The starting design was a 69-residue minibinder, modelled with its strands and loops lying against a largely β-stranded surface of a DUF1934 domain-containing protein from Bacillota.

Target sequence: MEDKEFLLTIVGTQADEEEKDEVELFTTGNFYRTDHSWCIAYDESEATGFEGNRTVVELEDDLGRVTMNRLGNTASQLIIEKGVRHQCTYNTGYGSMIIGVSGDYIHSSLTEKGGELSFGYSLDVNTSLVSENTVTITVRQPEN

Starting binder: MRREFRLLRRRELPDGIRELTARPGNRPRFIFFLPPDVTVTFSDDGRRFTISGDAVFVSAFFVGPYEAN

Structure prediction before any mutation:
């Protein structure tokens, strides 16, 4: 099914009032087409804190939505949609904790040859702003 | 397995949620959101902590559950 792997450079930033951090990950993964989207899939490593999990990033063709799905032991889903606050609910022993994800932008140059996907979003906990985040994924063809 | 984190910042949020920021090793910071019933054990000097229980964890790439074990 996924016979060819693409080279991925994934850069994430996270900033608040006091600090800004940047993380860079070099890995291989799958880059493929659905009827309505591009998908970028890769395995997590210890460097990200989610070793054993697989992440699938899906960009809808109208650039209206990016979905980040984390599959495995620590499953989660982030929905990034410009100008929209999506809620992620996490059940705890105390009750539910609500994380708001407010999309800022989505930019893409992805084609069947690869390219770049970049998106930004802010996070809140029960509507208290926590951070502003960006993710940039560069997809490069493997050499023949 | 319980991982010990170096505390960078501690804040109190509404609804009794604690925010603890850490830097695991040489990696970018993690931000933990801990509901009131999650136990946090601080070192004697208050510079490090461990989490016992389920929390939410945020990094530059990810938002999701954190399970201490």
């Amino acid at each position: 099914m996924e016979d060819k792997e693409f080279l991925l450079t994934i850069v994430g930033t996270q900033a608040d009032e006091e600090e800004k951090d940047e993380v860079e990950l070099f890995t291989t993964g799958n880059f493929y087409r659905t009827d309505h989207s591009w998908c970028i899939a890769y395995d997590e490593s210890e460097a990200t804190g989610f070793e054993g999990n697989r992440t699938v990033v899906e960009l809808e063709d109208d650039l209206g939505r990016v979905t980040m799905n984390r599959l495995g032991n620590t499953a989660s889903q982030l929905i990034i949609e410009k100008g929209v606050r999506h809620q992620c609910t996490y059940n705890t022993g105390y009750g539910s904790m609500i994380i708001g994800v407010s999309g800022d932008y989505i930019h893409s140059s992805l084609t069947e040859k690869g390219g770049e996907l970049s998106f930004g979003y802010s996070l809140d906990v029960n509507t208290s702003l926590v951070s502003e985040n960006t993710v940039t994924i560069t997809v490069r063809q493997p050499e023949n | 397995m319980r991982r010990e984190f170096r505390l960078l910042r501690r804040r109190e949020l509404p609804d009794g949620i604690r925010e603890l920021t850490a830097r695991p090793g040489n990696r970018p910071r993690f931000i933990f959101f801990l509901p009131p019933d999650v136990t946090v054990t601080f070192s004697d000097d208050g510079r490090r902590f461990t989490i016992s229980g389920d929390a939410v964890f945020v990094s530059a790439f990810f938002v999701g559950p954190y399970e201490a074990n």

The binder's stretch from Val56 to Pro65 made mostly nonpolar contacts, including with target Tyr90, Met97 and Ile99. Binder Ile17 and Phe33 also met target Met97, while several binder arginines paired with an acidic patch formed by target Asp16, Glu18, Glu19 and Asp21. All structures and binding outcomes here came from computation, not experiment. Each candidate was made from the best design so far, the incumbent, and compared with it.

The first candidate was I17M/P36F/G64K. Binder Ile17 had rested on target Met97 and Pro36 on target Tyr94, while Gly64 grazed target Ser76 and Tyr90. Against the incumbent, predicted binding was weaker. The complex could not be modelled reliably, and no single replacement could be blamed.

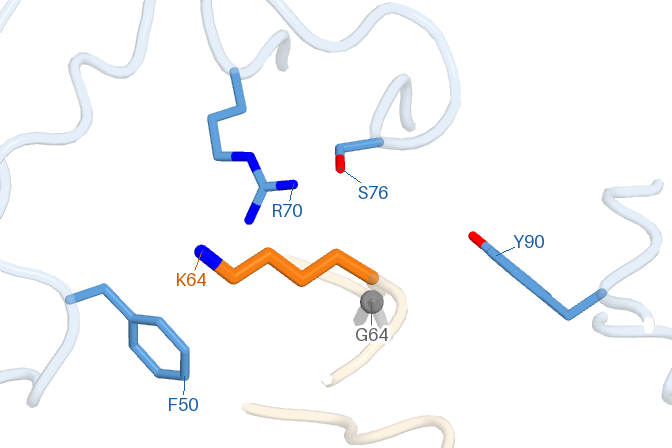
G64K near target Phe50, Arg70, Ser76 and Tyr90, with the old residue gray, the new one orange and target residues blue. The close-ups each come from a single predicted structure, whose polar contacts are dashed; only those that persist from model to model count as bonds in the text.

G64D changed only that glycine beside target Ser76 and Tyr90. The predicted change in binding was a large increase, making this the incumbent. Asp64 formed a salt bridge with target Arg70 and a hydrogen bond to Ser76, so a short acidic side chain apparently supplied a partner these polar groups had lacked. Contacts also shifted around the acidic patch, where binder Arg11 gained a salt bridge to target Asp16.

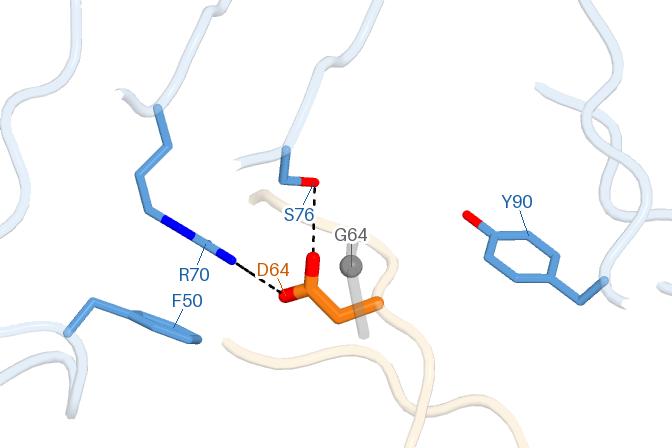
G64D beside target Phe50, Arg70, Ser76 and Tyr90.

I17F put an aromatic ring in place of an isoleucine lying against target Met97 and Val125. The computed binding outlook was negative. Phe17 kept both partners, but binder Phe33 lost contact with target Met97, suggesting that the added bulk disturbed neighbouring packing.

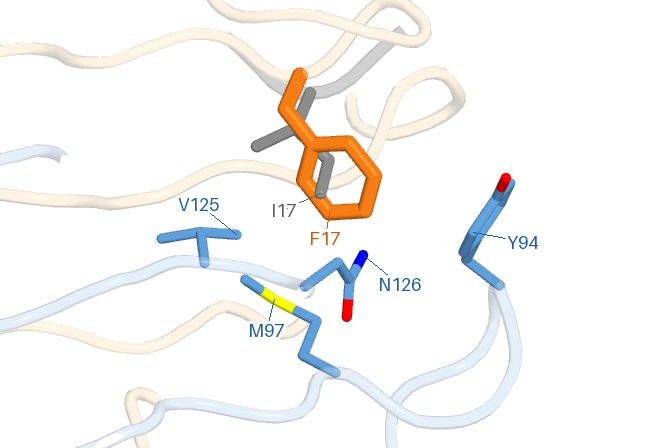
I17F with target Tyr94, Met97, Val125 and Asn126.

A60P replaced a loop alanine that only brushed target Gln14. It was classified as affinity-enhancing in the prediction and was carried forward. Pro60 lay against target Gly12, Thr13 and Gln14, and its backbone hydrogen-bonded to target Tyr121. Proline restricts backbone motion, so it may have held the loop in a shape that fitted this strand.

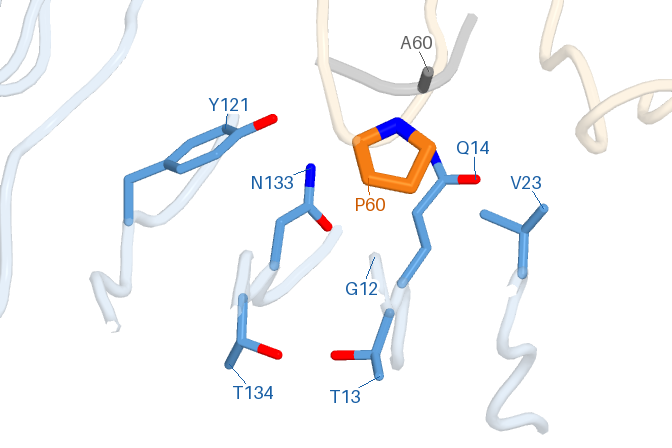
A60P near target Gly12, Thr13, Gln14 and Tyr121, with the old binder laid onto the new pose.

V56T swapped a methyl for a hydroxyl in a valine nestled against target Tyr90, Met97 and Ile99. The variant was predicted to underperform the incumbent by a wide margin. Thr56 still reached Tyr90 and Ile99, but not Met97. The two side chains are similar in shape, so the likely cost was taking a hydroxyl out of water without giving it a partner.

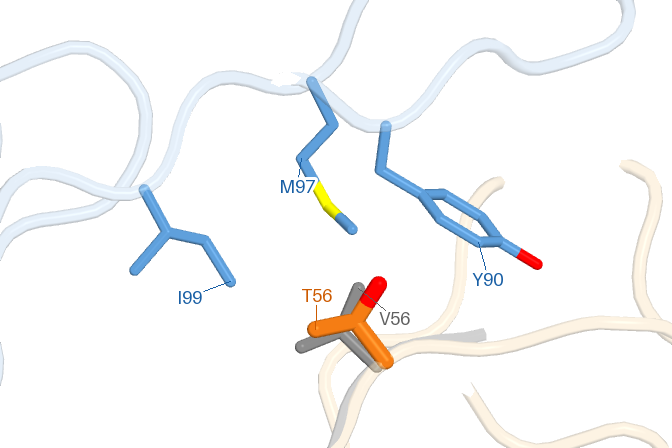
V56T among target Tyr90, Met97 and Ile99.

D37L made a loop aspartate next to target Tyr94 nonpolar. Relative to the incumbent, modelled binding was far weaker. No dependable pose emerged to explain this, although the loop may have needed a polar or acidic residue.

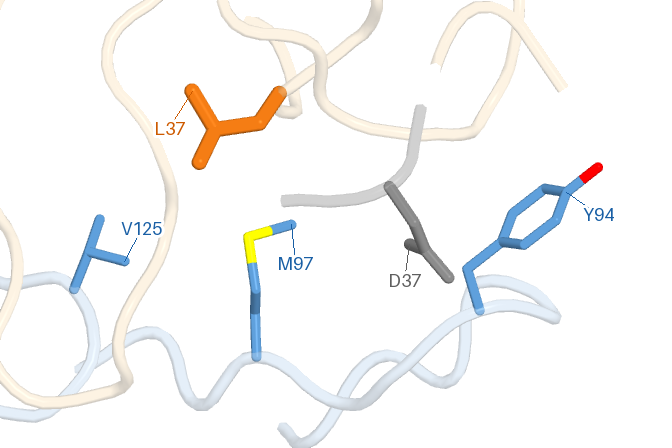
D37L laid onto the earlier design's pose, near target Tyr94, Met97 and Val125.

F30Y added a hydroxyl to a ring that leaned on target Phe50. Essentially no change in binding was predicted, and the incumbent stayed. Tyr30 only skimmed target Thr48, Gly49 and Phe50, suggesting that close packing at this position mattered little.

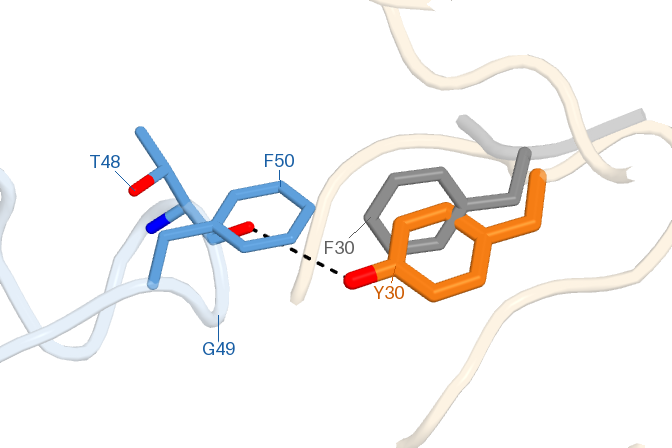
F30Y beside target Thr48, Gly49 and Phe50.

P14F replaced a proline in the binder's first strand that touched target Ser128. The predicted outlook for binding was strongly negative. The binder could not be placed with confidence, so lost rigidity and excess bulk both remained possible causes.

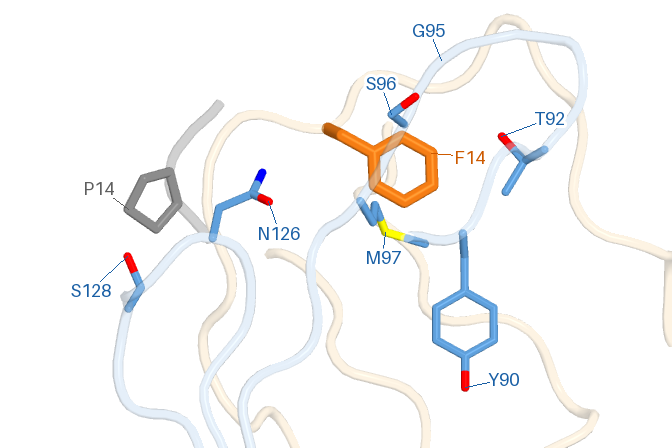
P14F laid onto the earlier design's pose, near target Met97, Asn126 and Ser128.

P24E/I31Q/V63I altered three separate sites. Binder Pro24 had no consistent partner, Ile31 just reached target Gln14, and Val63 contacted target Tyr90 and Ile99 while its backbone bonded to Ser76. The prediction classed this candidate as affinity-enhancing, and all three replacements were kept. Gln31 hydrogen-bonded to target Gln14, Ile63 added target Leu78 to the valine's contacts, and Glu24 remained unengaged. Either the new polar bond or the fuller packing could have helped, but their effects were not separated.

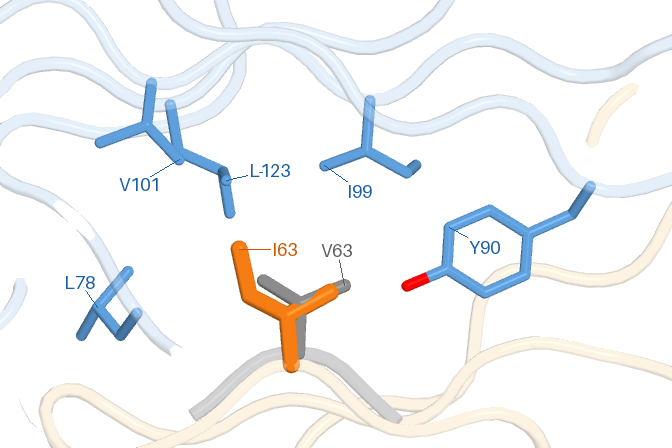
V63I among target Leu78, Tyr90, Ile99, Val101 and Leu123.

D37E lengthened the aspartate that lay against target Gly93 and Tyr94 and hydrogen-bonded to the Gly93 backbone. The variant's predicted binding paralleled the incumbent's, and it was not adopted. Glu37 retained only the Tyr94 contact. Taken with the leucine result, this suggested that charge or polarity counted for more than that particular hydrogen bond.

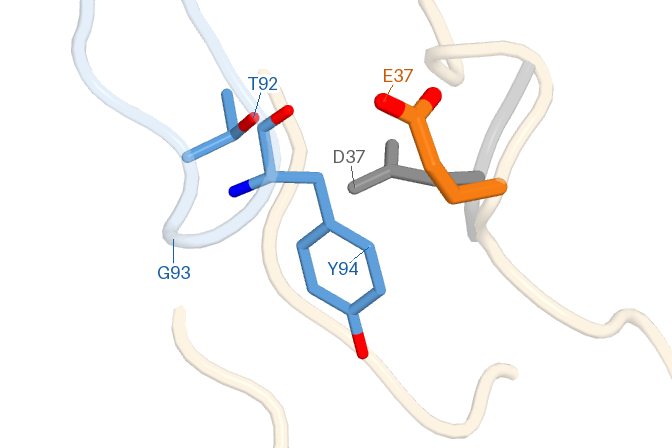
D37E beside target Thr92, Gly93 and Tyr94.

I17W brought the largest aromatic side chain to the isoleucine's place against target Met97 and Val125. Computed binding was weaker than the incumbent's. Trp17 kept only Met97, and binder Asp15 lost its hydrogen bond to target Asn126. As with phenylalanine, a broad ring seemed to fit poorly where a compact branched chain had sat.

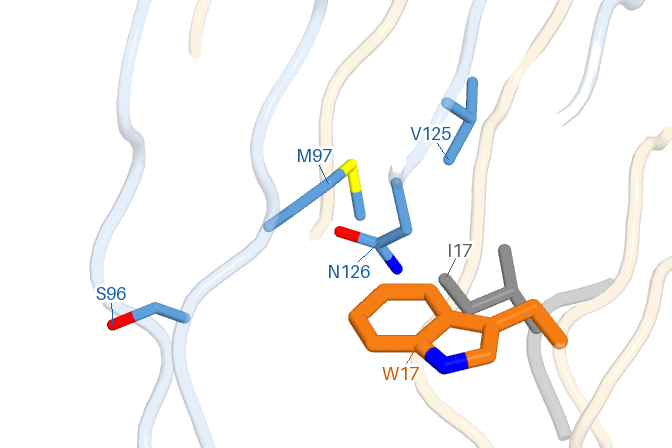
I17W near target Ser96, Met97, Val125 and Asn126.

R9Y replaced an arginine that formed salt bridges with target Asp16, Glu18 and Glu19. The expected change in binding was a large decrease. Tyr9 made only glancing contact with Asp16. Binder Arg23 and Arg29 picked up salt bridges to the acidic patch, but apparently could not make up for the missing positive charge.

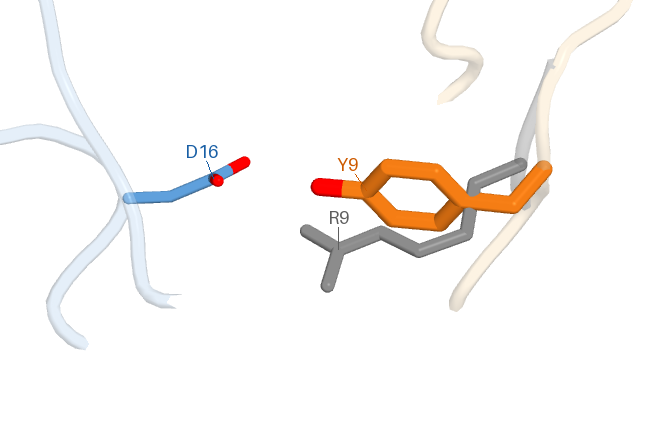
R9Y near target Asp16, with the old binder laid onto the new pose.

R11Y/E19V/P35V came next. Binder Arg11 had paired with target Asp16 and hydrogen-bonded to the backbone of target Val130. The binder's own Glu19 sat near the like-charged Asp16, and its Pro35 rested on target Thr92 and Met97. The modelled binding outlook was strongly negative. Tyr11 scarcely reached Val130, Val35 loosened from both partners, and Val19 had no stable contact. These losses probably outweighed any relief of repulsion, though their individual shares were unknown.

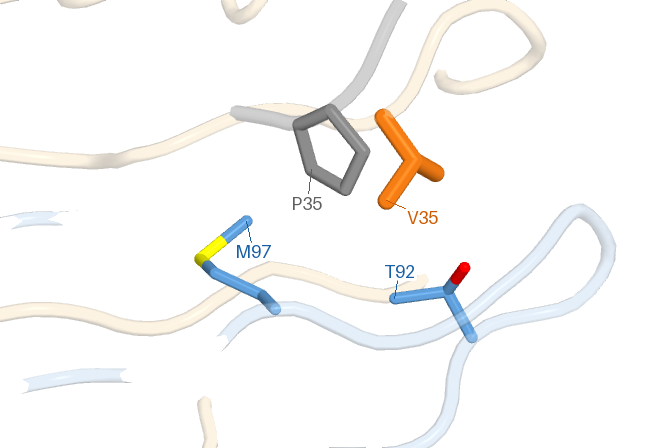
P35V beside target Thr92 and Met97.

V56T was then tried on the updated incumbent, where the valine touched target Tyr90 and Met97. It was classified as strongly affinity-reducing in the prediction. Thr56 again contacted target Tyr90 and Ile99 without Met97, reinforcing the inference that this site preferred a fully nonpolar side chain.

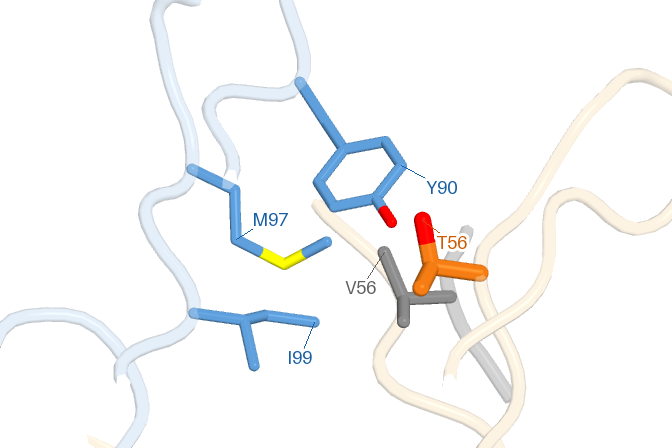
V56T with target Tyr90, Met97 and Ile99.

E19A on its own removed the binder's negative charge near target Asp16. The variant was predicted to bind about as well as the incumbent, which was retained. Ala19 had no lasting target contact. Some packing was gained elsewhere, while binder Gln31 lost its bond to target Gln14, so the repulsion was perhaps minor or its relief was offset.

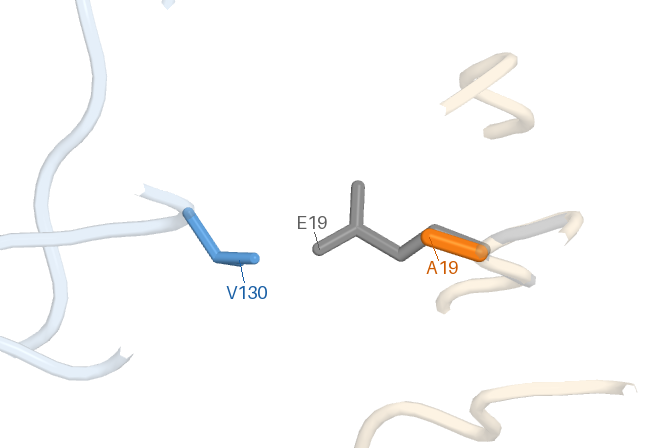
E19A shown with target Val130.

R9Q/L13G/P60M replaced the arginine facing the acidic patch, a leucine grazing target Val130, and the proline that met target Gly12, Thr13 and Tyr121. Against the incumbent, predicted binding was far weaker. There was no trustworthy pose to inspect. Earlier candidates made the lost charge and loop rigidity plausible causes, without establishing either.

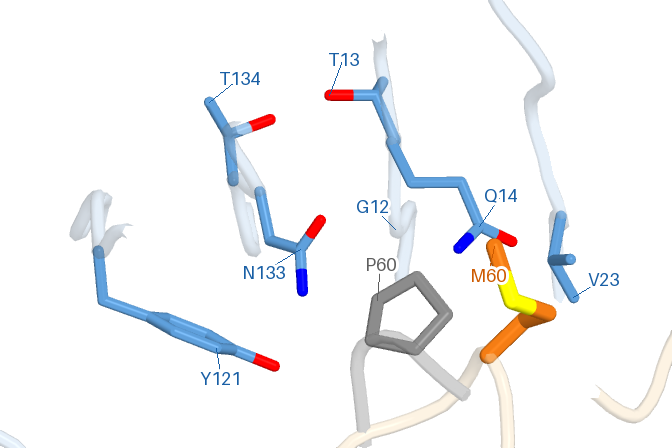
P60M laid onto the earlier design's pose, near target Gly12, Thr13, Gln14 and Tyr121.

D15E/R27K/D64E changed three side chains while preserving their charges. Binder Asp15 had hydrogen-bonded to target Asn126, Arg27 had lain along target Thr48 and Gly49 and bonded to the Thr48 backbone, and Asp64 had engaged target Arg70 and Ser76. The computed change in binding was a large decrease. No reliable pose was available to explain it, but reach and geometry presumably mattered at one or more of these sites.

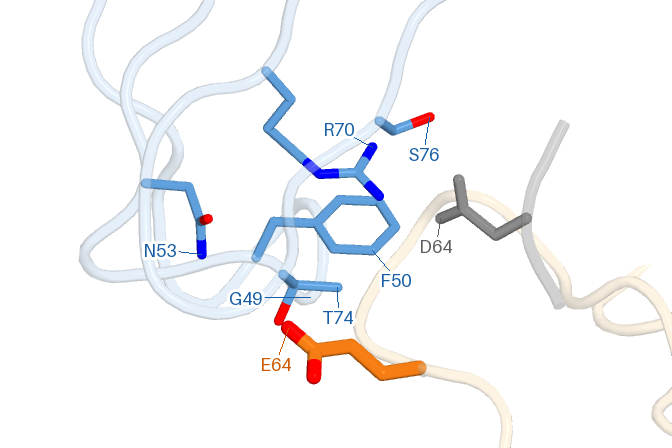
D64E laid onto the earlier design's pose, near target Phe50, Arg70, Thr74 and Ser76.

The best design overall carried P24E/I31Q/A60P/V63I/G64D. Its interface was modelled with confidence, and it was predicted to bind far better than the starting design.

Final binder: MRREFRLLRRRELPDGIRELTAREGNRPRFQFFLPPDVTVTFSDDGRRFTISGDAVFVSPFFIDPYEAN

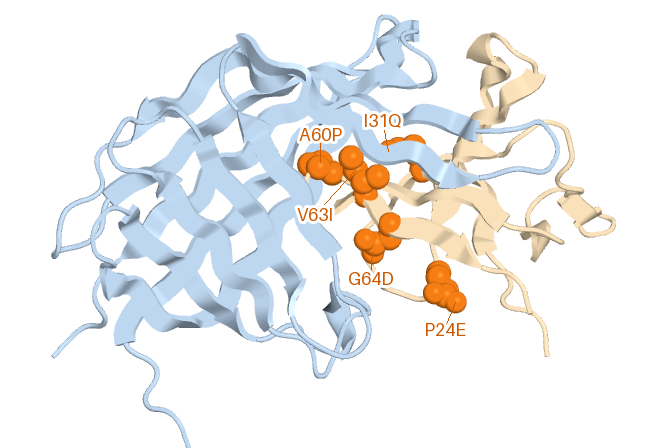
The final complex, with the target pale blue, the binder pale orange and side chains that differ from the start as orange spheres.

The predictions favored a closely fitted nonpolar core, with binder Val56 and Ile63 against target Tyr90 and its neighbours, and Ile17 against target Met97 and Val125. Binder Phe33 and Phe61 also packed extensively, though neither was varied. Around this core, they favored complementary charges: an aspartate at binder position 64 for target Arg70 and Ser76, and arginine at position 9, and probably 11, for the acidic patch. Proline suited binder position 60, and either acidic residue suited position 37. Binder Gln31 and Ile63 were supported only as part of a combination, while positions 19 and 30 tolerated the single replacements tried.

The predictions disfavored aromatic bulk at binder positions 14 and 17, a hydroxyl at 56, leucine at 37 and loss of the positive charge at 9. They also cautioned against assuming that replacements are harmless simply because they preserve charge.